# Substitutions in a nanobody against a TY-Chap domain protein

The target is the TY-Chap C-terminal domain-containing protein from Gordonia.

Target sequence: MEYRNQLESLMTLTAEQVDQACAGERINALVTLCYDEYLELRELAEEERANDADDRYAFYLQEASAWRDTARLLREIQAGGAATERAARSA

Starting nanobody, numbered sequentially rather than by an antibody scheme: QLQLVESGGGLVQAGGSLRLSCTASGSSRYMGWFRQGPGKEREFVAVIISNGARTYYVDSVKGRFTISRDNAKNTLYLQMNSLKSEDTAVYYCAALANAVLGDVEYWGKGTRVTVSS

Modelled complex:
Amino acid sequence: MEYRNQLESLMTLTAEQVDQACAGERINALVTLCYDEYLELRELAEEERANDADDRYAFYLQEASAWRDTARLLREIQAGGAATERAARSA
Amino acid sequence: QLQLVESGGGLVQAGGSLRLSCTASGSSRYMGWFRQGPGKEREFVAVIISNGARTYYVDSVKGRFTISRDNAKNTLYLQMNSLKSEDTAVYYCAALANAVLGDVEYWGKGTRVTVSS
């Protein structure tokens, strides 16, 4: 619930992917997707910086950070699920 | 196919203000404004992500122009304040294919803004 709003506000994952993440499904695949998008945008930012102090590179860094933040949230969801599973088994 | 129709252009005195509108037949994650001045190449002006949380502007318009959107109406806005003669251009609404600012998937027909001194 709380994670859904945060994921939706970042505007990175599709609605289907947010549903999967909130259900705890396909988390590893979604994290890989986020890092792929992050690296692509970081590469674009470096190209703009290398060509000149172009005002576009800051935009690409801004969008790359949204994907990194998405990956962080996905890992928090995954860690929370793992902690709950371990607690249940201990009982 | 997404259709984009701009409106709100016109003649305005330097220092004045105009608000451009762009009605879209659908939505795109990134929407923006570009402009083409007389004898110049089309250039980036501003971009906004669909939920409005992130925007970006070319340096020459920062502090003077504000991009916004109303998703309920599928409408994109550009508020232009403190207009200068160098802002004279045809302004185009754009839907981007992705975050790449040069990768425009759909263009509007354009609306002309003339800033008189």
């Amino acid at each position: 619930m709380e994670y859904r709003n945060q994921l939706e506000s970042l505007m990175t994952l599709t609605a289907e992917q947010v549903d999967q993440a909130c259900a705890g499904e396909r988390i590893n695949a979604l994290v890989t997707l986020c890092y792929d998008e992050y690296l692509e945008l970081r590469e674009l930012a470096e190209e703009e910086r290398a060509n000149d102090a172009d005002d576009r590179y800051a935009f690409y860094l801004q969008e790359a950070s949204a994907w990194r933040d998405t990956a962080r949230l996905l890992r928090e969801i995954q860690a929370g699920g793992a902690a709950t599973e371990r607690a249940a088994r201990s009982a | 196919q997404l259709q984009l129709v701009e409106s709100g252009g016109g003649l305005v005195q330097a220092g004045g203000s105009l608000r451009l509108s762009c009605t879209a037949s659908g939505s795109s994650r990134y929407m923006g404004w570009f402009r083409q001045g007389p004898g110049k190449e089309r250039e980036f002006v501003a971009v906004i992500i669909s939920n409005g949380a992130r925007t970006y502007y070319v340096d020459s318009v920062k502090g003077r122009f504000t991009i916004s959107r109303d998703n309920a109406k599928n409408t994109l806005y550009l508020q232009m304040n403190s207009l200068k003669s160098e802002d004279t251009a045809v302004y185009y609404c754009a839907a981007l294919a992705n975050a790449v600012l040069g990768d425009v998937e759909y263009w509007g027909k354009g609306t002309r803004v003339t800033v008189s001194s």

All structures and binding effects here are computed rather than measured, and they may be mistaken.

## 1. L101V

Binder L101 rests against target R56 and F59, and its backbone hydrogen-bonds to Y60. How does the L101V variant bind compared with the template, meaning the best design so far?

It is predicted to bind more weakly, so the starting design stays. Valine keeps the packing but loses the hydrogen bond, perhaps because its shorter, β-branched side chain shifts the backbone.

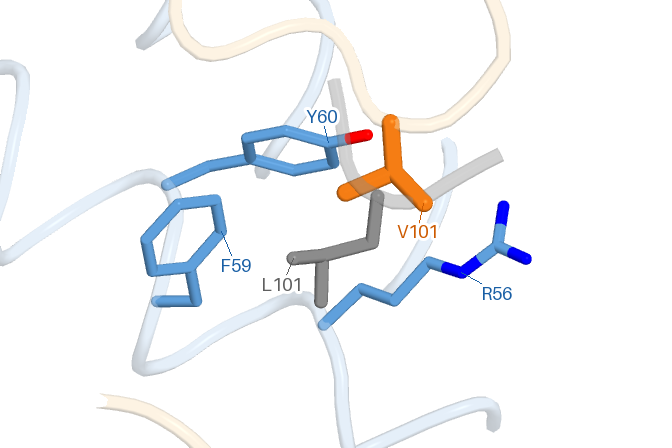
L101V beside target R56, F59 and Y60, with the old side chain gray, the new one orange and target residues blue. These views use one predicted model apiece and draw its polar contacts as dashes; only those that persist from model to model count as bonds in the text.

## 2. N51V and V100Y

Binder N51 touches target M11 and hydrogen-bonds to the S9 backbone, while binder V100 grazes target L44 and Y60. How would N51V with V100Y change the interaction?

The pair would be expected to weaken it. Y100 settles against target L44, but V51 has no lasting contact. Losing the asparagine's interactions may outweigh the gains, which include new bonds from binder R29 and R54 to the target's M11 backbone, though neither substitution is tested alone.

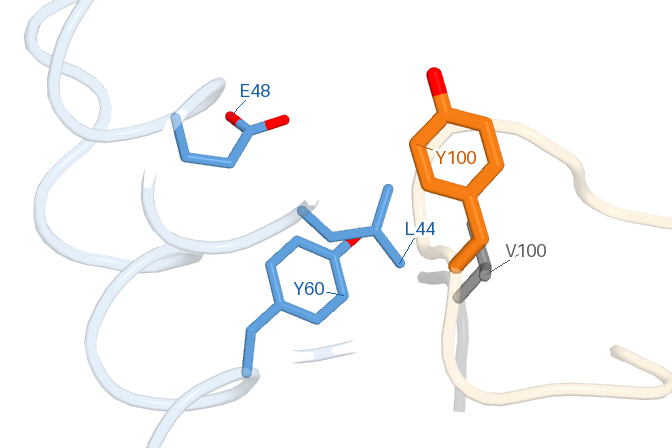
V100Y with target L44, E48 and Y60.

## 3. R29V and G102D

Binder R29 hydrogen-bonds to the backbone of target T12, and binder G102 only brushes target R56. Does R29V with G102D weaken or strengthen binding?

It strengthens predicted binding, and this variant becomes the template. V29 has no stable partner, but D102 forms a salt bridge with target R56, despite the negative E48 nearby. Binder V58 and A99 also gain packing, while Y30 loses touch with target F59. The charge pair is a plausible cause, but either substitution could contribute.

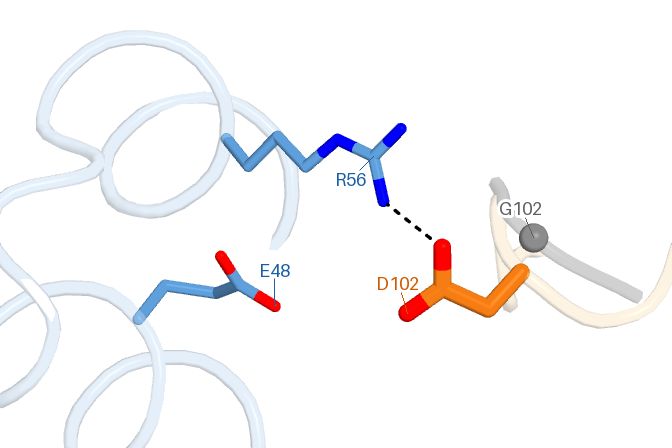
G102D with target E48 and R56.

## 4. I49L and Y56L

Binder I49 touches target M11. Binder Y56 lies against target D55, A58 and F59 and hydrogen-bonds to the D55 backbone. How does a variant with I49L and Y56L compare with the template?

It is predicted to bind far more weakly and cannot be placed reliably on the target. Leucine may be a poor stand-in for a flat ring, although I49L could share the blame.

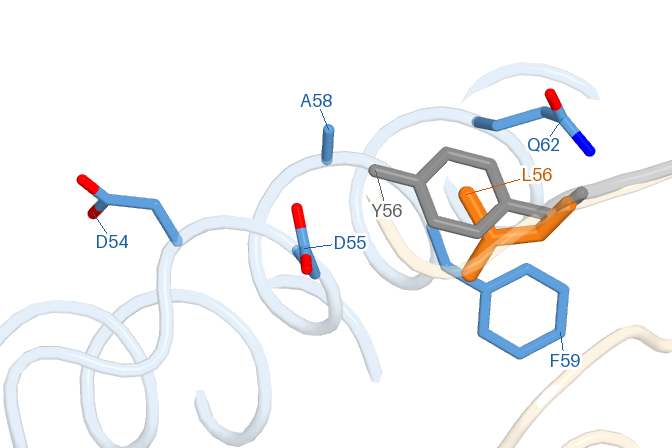
Y56L overlaid on the template's pose, with target D55, A58, F59 and Q62.

## 5. Y30W and L101I

Binder Y30 touches and hydrogen-bonds to target E63, while binder L101 meets target R56, F59 and Y60. What would Y30W with L101I do to the interaction?

The pair would be expected to weaken it greatly, and no dependable binding arrangement emerges. Tryptophan lacks the tyrosine hydroxyl and isoleucine branches next to the backbone, so either might spoil the fit.

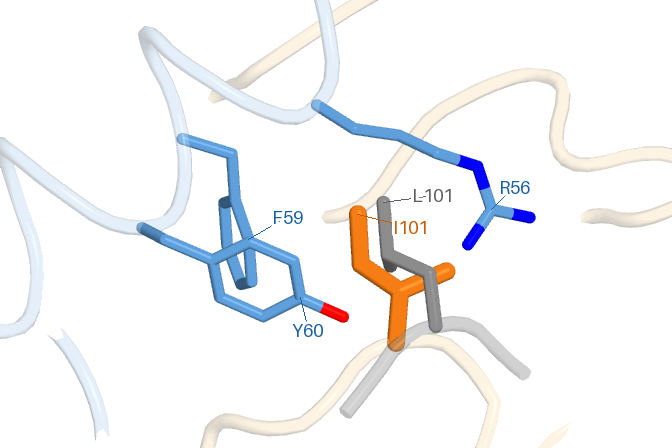
L101I with target R56, F59 and Y60.

## 6. V29I and A97S

Neither V29 nor A97 of the binder keeps a regular contact with the target. Do V29I and A97S together weaken or strengthen binding?

They strengthen it in the prediction, and both enter the template. I29 now reaches target M11, while S97 still has no partner. The added hydrophobic contact is the likelier explanation, though an indirect effect of the serine remains possible.

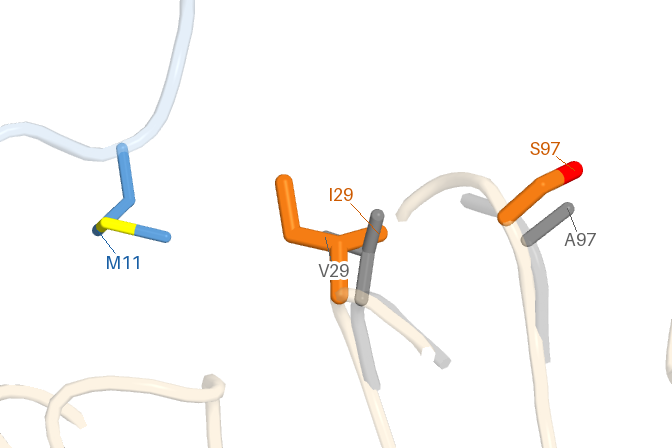
V29I and A97S with target M11.

## 7. L101S

Binder L101 leans on target R56 and F59, its backbone bonded to Y60. How does the L101S variant bind relative to the template?

Its computed binding is far weaker, with no trustworthy placement. A small, polar serine probably cannot cover the target's phenyl ring and the nonpolar stem of its arginine.

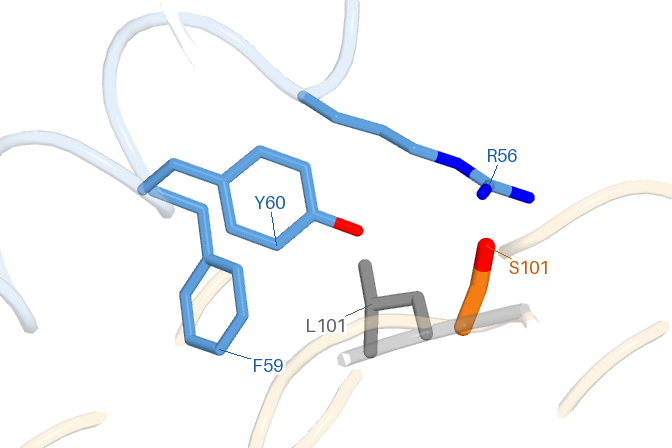
L101S overlaid on the template's pose, with target R56, F59 and Y60.

## 8. Y56M and D102I

Binder Y56 covers target D55, A58 and F59, and binder D102 pairs with target R56. How would Y56M with D102I change the interaction?

The prediction is that they would weaken it severely, and the complex becomes uncertain. Isoleucine cannot form a salt bridge and methionine replaces a rigid ring with a flexible chain, so both may carry a cost.

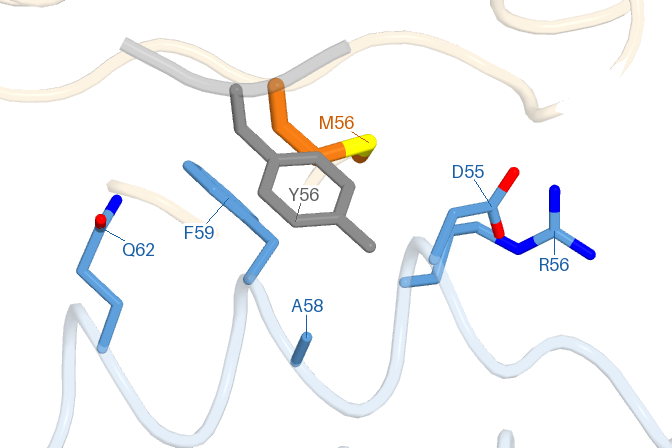
Y56M with target D55, R56, A58, F59 and Q62.

## 9. Y30R and Y56Q

Binder Y30 hydrogen-bonds to target E63, and binder Y56 sits on target D55, A58 and F59. Does Y30R with Y56Q weaken or strengthen binding?

It weakens modelled binding sharply, leaving no clear docking position. Arginine could in principle pair with E63, but any such benefit appears too small to offset removing two aromatic rings.

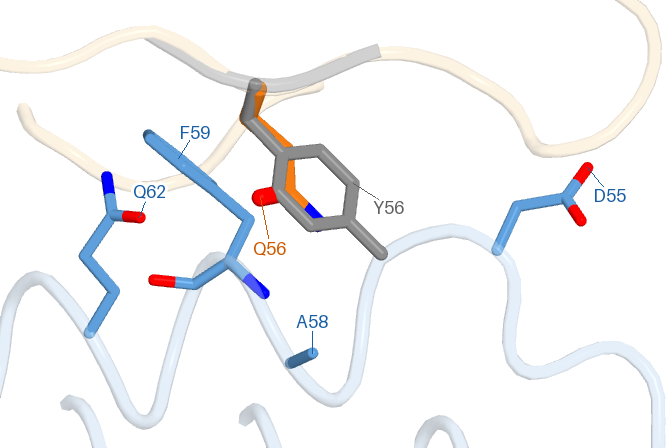
Y56Q overlaid on the template's pose, with target D55, A58, F59 and Q62.

## 10. R54D

Binder R54 forms a salt bridge with target E63, lies against Q62 and E63, and hydrogen-bonds to the L10 backbone. How does the R54D variant bind compared with the template?

It is predicted to bind much more weakly, and its position is unresolved. Aspartate would bring a negative charge toward E63 and has no side-chain donor for the backbone bond, which likely explains the loss.

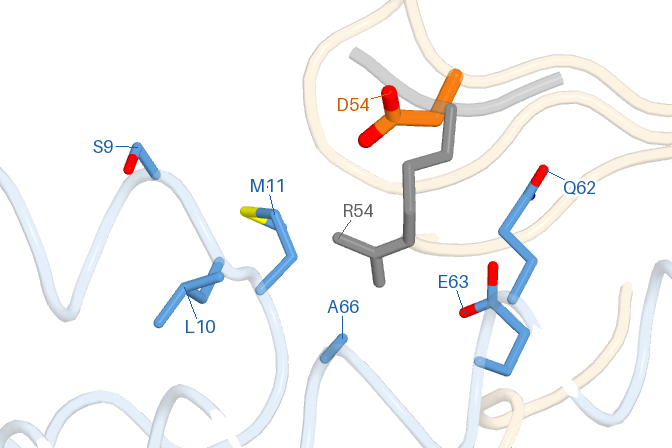
R54D overlaid on the template's pose, with target L10, Q62 and E63.

## 11. S50F and R54K

Binder S50 skims target M11, while binder R54 links target L10 and E63. How would S50F with R54K affect the interaction?

They would be expected to weaken it greatly, and no convincing complex results. Lysine keeps the charge but may not bridge two partners as arginine's broad guanidinium group does. Alternatively, the bulky phenylalanine may crowd its neighbours.

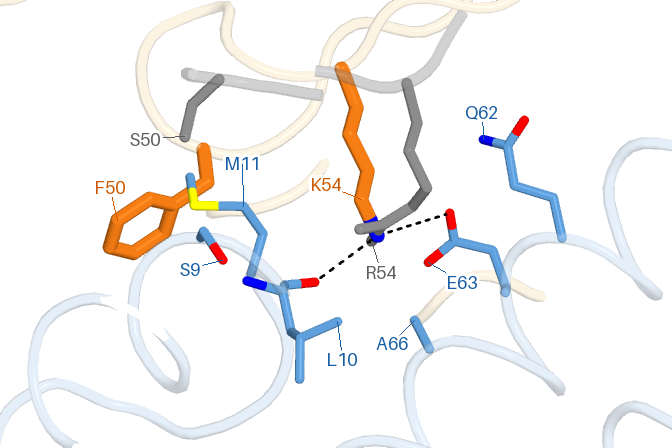
R54K and S50F with target L10, M11, Q62 and E63.

## 12. I49M

Binder I49 sits against target M11. Does I49M weaken or strengthen binding?

It weakens predicted binding by a large margin. M49 still touches M11, but binder N51 loses its bond to target S9, and binder R54 its packing against target Q62. Isoleucine's compact shape may therefore help hold neighbouring contacts in place.

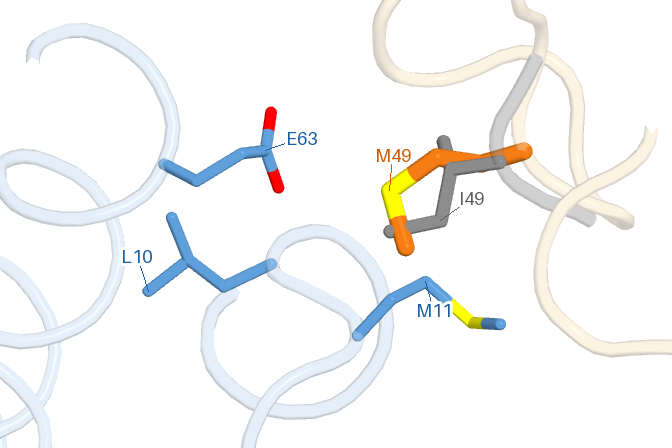
I49M with target L10, M11 and E63.

## 13. Y56F

Binder Y56 hydrogen-bonds to the backbone of target D55 and presses against D55, A58 and F59. How does the Y56F variant bind compared with the template?

It is predicted to bind more tightly and becomes the template. F56 keeps the ring's packing without the hydrogen bond, and binder R54 slips off target Q62. No gained contact explains the improvement, but perhaps burying the hydroxyl costs more than its bond repays.

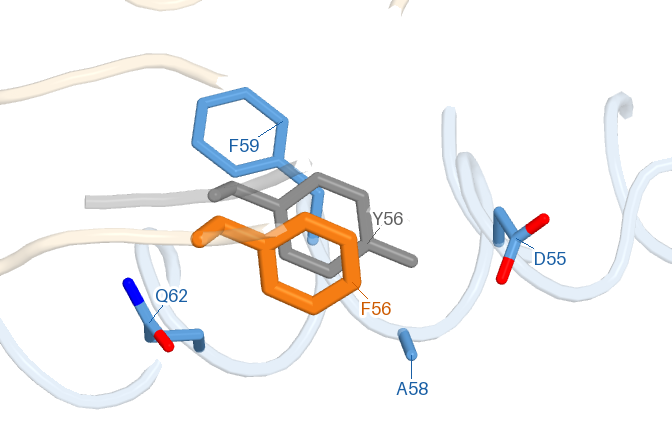
Y56F with target D55, A58, F59 and Q62.

## 14. Y30M and F56H

Binder Y30 bonds to target E63, and binder F56 covers target D55, A58 and F59. How would Y30M with F56H change the interaction?

They would weaken the modelled interaction drastically, leaving the binder's orientation in doubt. Methionine cannot replace the tyrosine's hydrogen bond, and histidine offers a smaller, more polar ring. Either could be responsible.

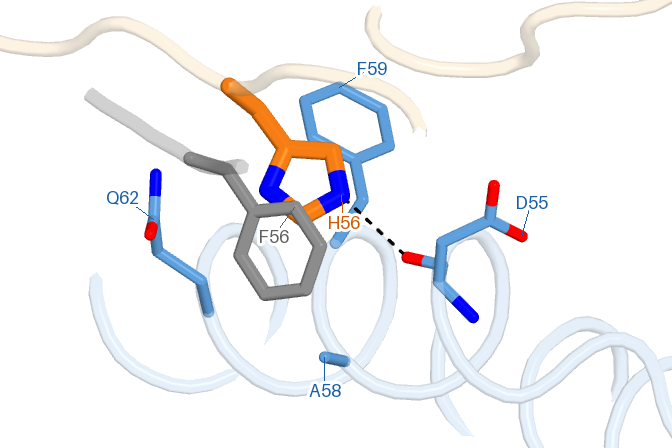
F56H with target D55, A58, F59 and Q62.

## 15. L101G

Binder L101 nestles among target R56, F59 and Y60, with a backbone hydrogen bond to Y60. Does L101G weaken or strengthen binding?

It greatly weakens computed binding, and no reliable arrangement is found. Glycine has the backbone atoms for that bond, so the side chain's packing, or the restraint it puts on the loop, seems necessary.

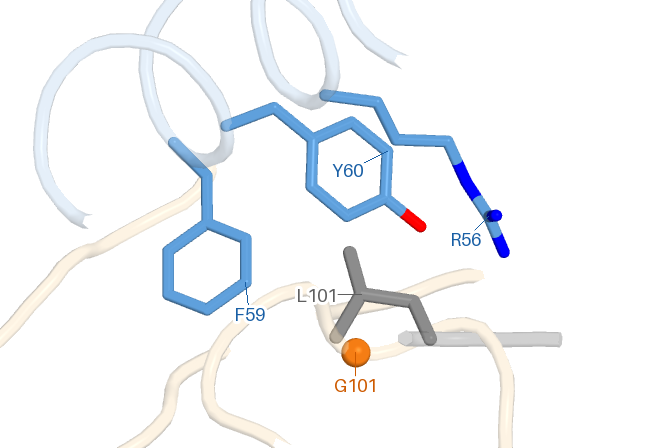
L101G overlaid on the template's pose, with target R56, F59 and Y60.

## 16. S50F and R54K with F56 in place

Binder S50 still grazes target M11. Binder R54 keeps its bonds to target L10 and E63 and now touches A66. How does the variant with S50F and R54K compare with this template?

Again it is predicted to bind far more weakly, without a well-defined position. F56 apparently cannot compensate, and the two substitutions' effects remain entangled.

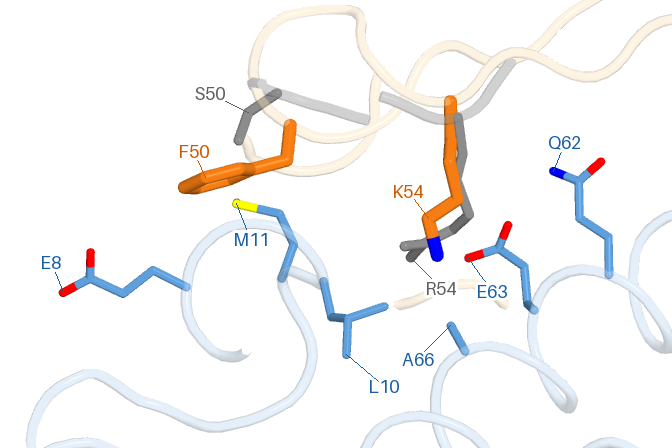
R54K and S50F overlaid on the template's pose, with target L10, M11, E63 and A66.

## 17. N51H and L101V

Binder N51 engages target S9 and M11, and binder L101 engages target R56, F59 and Y60. What would N51H with L101V do to the interaction?

They would be expected to weaken it severely, and the contacts can no longer be assigned. L101V alone costs less in variant 1, which suggests that histidine adds to the damage, although the templates differ.

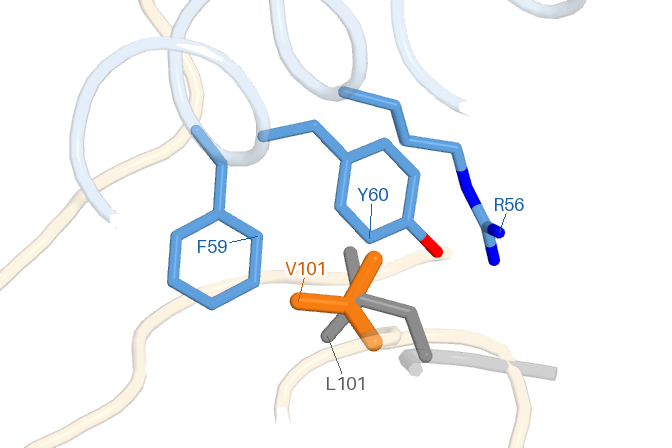
L101V overlaid on the template's pose, with target R56, F59 and Y60.

## 18. A99M and L101Y

Binder A99 fits against target F59 and E63, and binder L101 against target R56, F59 and Y60. Do A99M and L101Y weaken or strengthen binding?

They weaken predicted binding greatly, with no credible docking. Enlarging two side chains that already touch F59 may overfill the space.

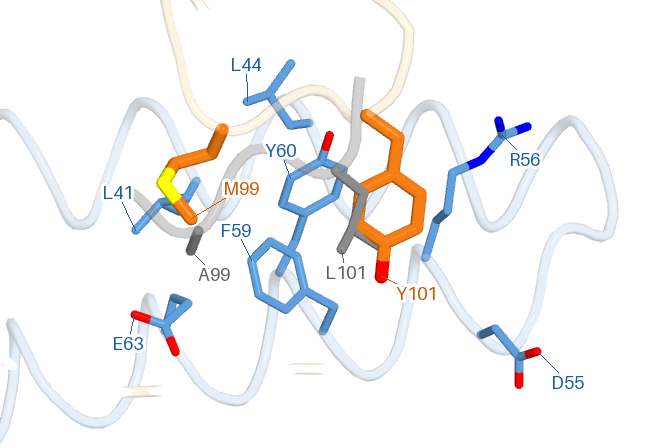
L101Y and A99M with target L44, R56, F59, Y60 and E63.

## 19. L101W

Binder L101 contacts target R56, F59 and Y60. How does the L101W variant bind compared with the template?

It is predicted to bind far more weakly. W101 keeps the backbone bond to Y60 but lies against only R56 and F59. Binder D59 loses its backbone bond to target D55, and binder V100 parts from target L44, suggesting that the large ring displaces its surroundings.

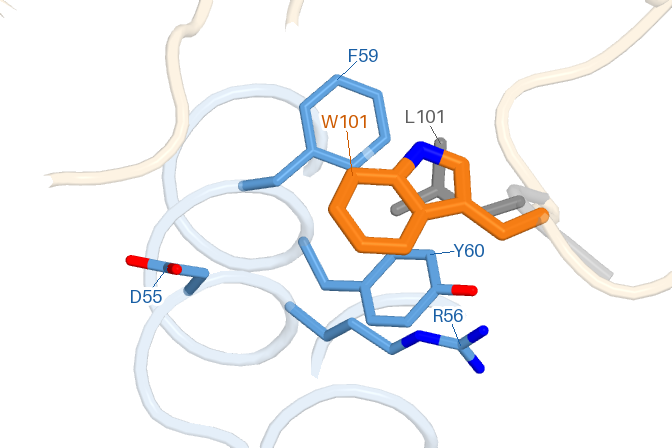
L101W with target D55, R56, F59 and Y60.

## What this target wants

The best design overall is variant 13. It carries R29I, Y56F, A97S and G102D relative to the start and is predicted to bind far more tightly.

Final sequence: QLQLVESGGGLVQAGGSLRLSCTASGSSIYMGWFRQGPGKEREFVAVIISNGARTFYVDSVKGRFTISRDNAKNTLYLQMNSLKSEDTAVYYCAALSNAVLDDVEYWGKGTRVTVSS

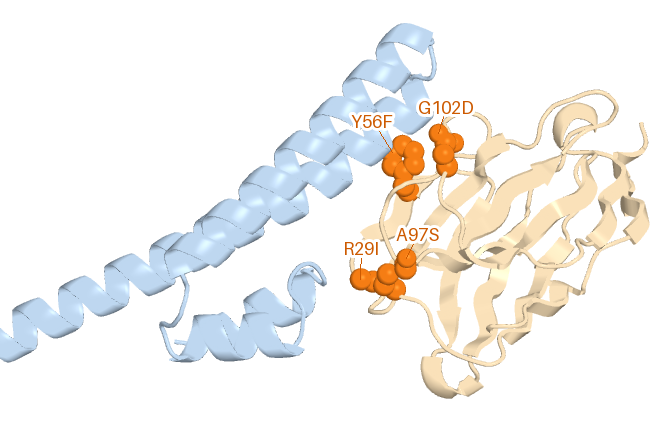
The final complex, with the target pale blue, the binder pale orange and side chains that differ from the start as orange spheres.

The predictions favor a binder that surrounds target F59 with closely fitted nonpolar side chains: V47, F56, A99 and L101. Phenylalanine outperforms tyrosine at binder position 56, and leucine at 101 beats both smaller and larger replacements. Around target M11, they favor binder I49 and N51, and probably I29.

Polar contacts frame this core. The favored design holds target E63 with binder Y30 and R54, and pairs target R56 with binder D102, though the benefits of D102 and I29 are each seen only alongside another substitution.

The predictions argue against reversing the charge at binder position 54, putting methionine at 49, or resizing the leucine at 101. With less certainty, because the evidence comes from paired substitutions, they also discourage replacing binder Y30 or N51, using lysine at 54, or giving up the six-membered ring at 56.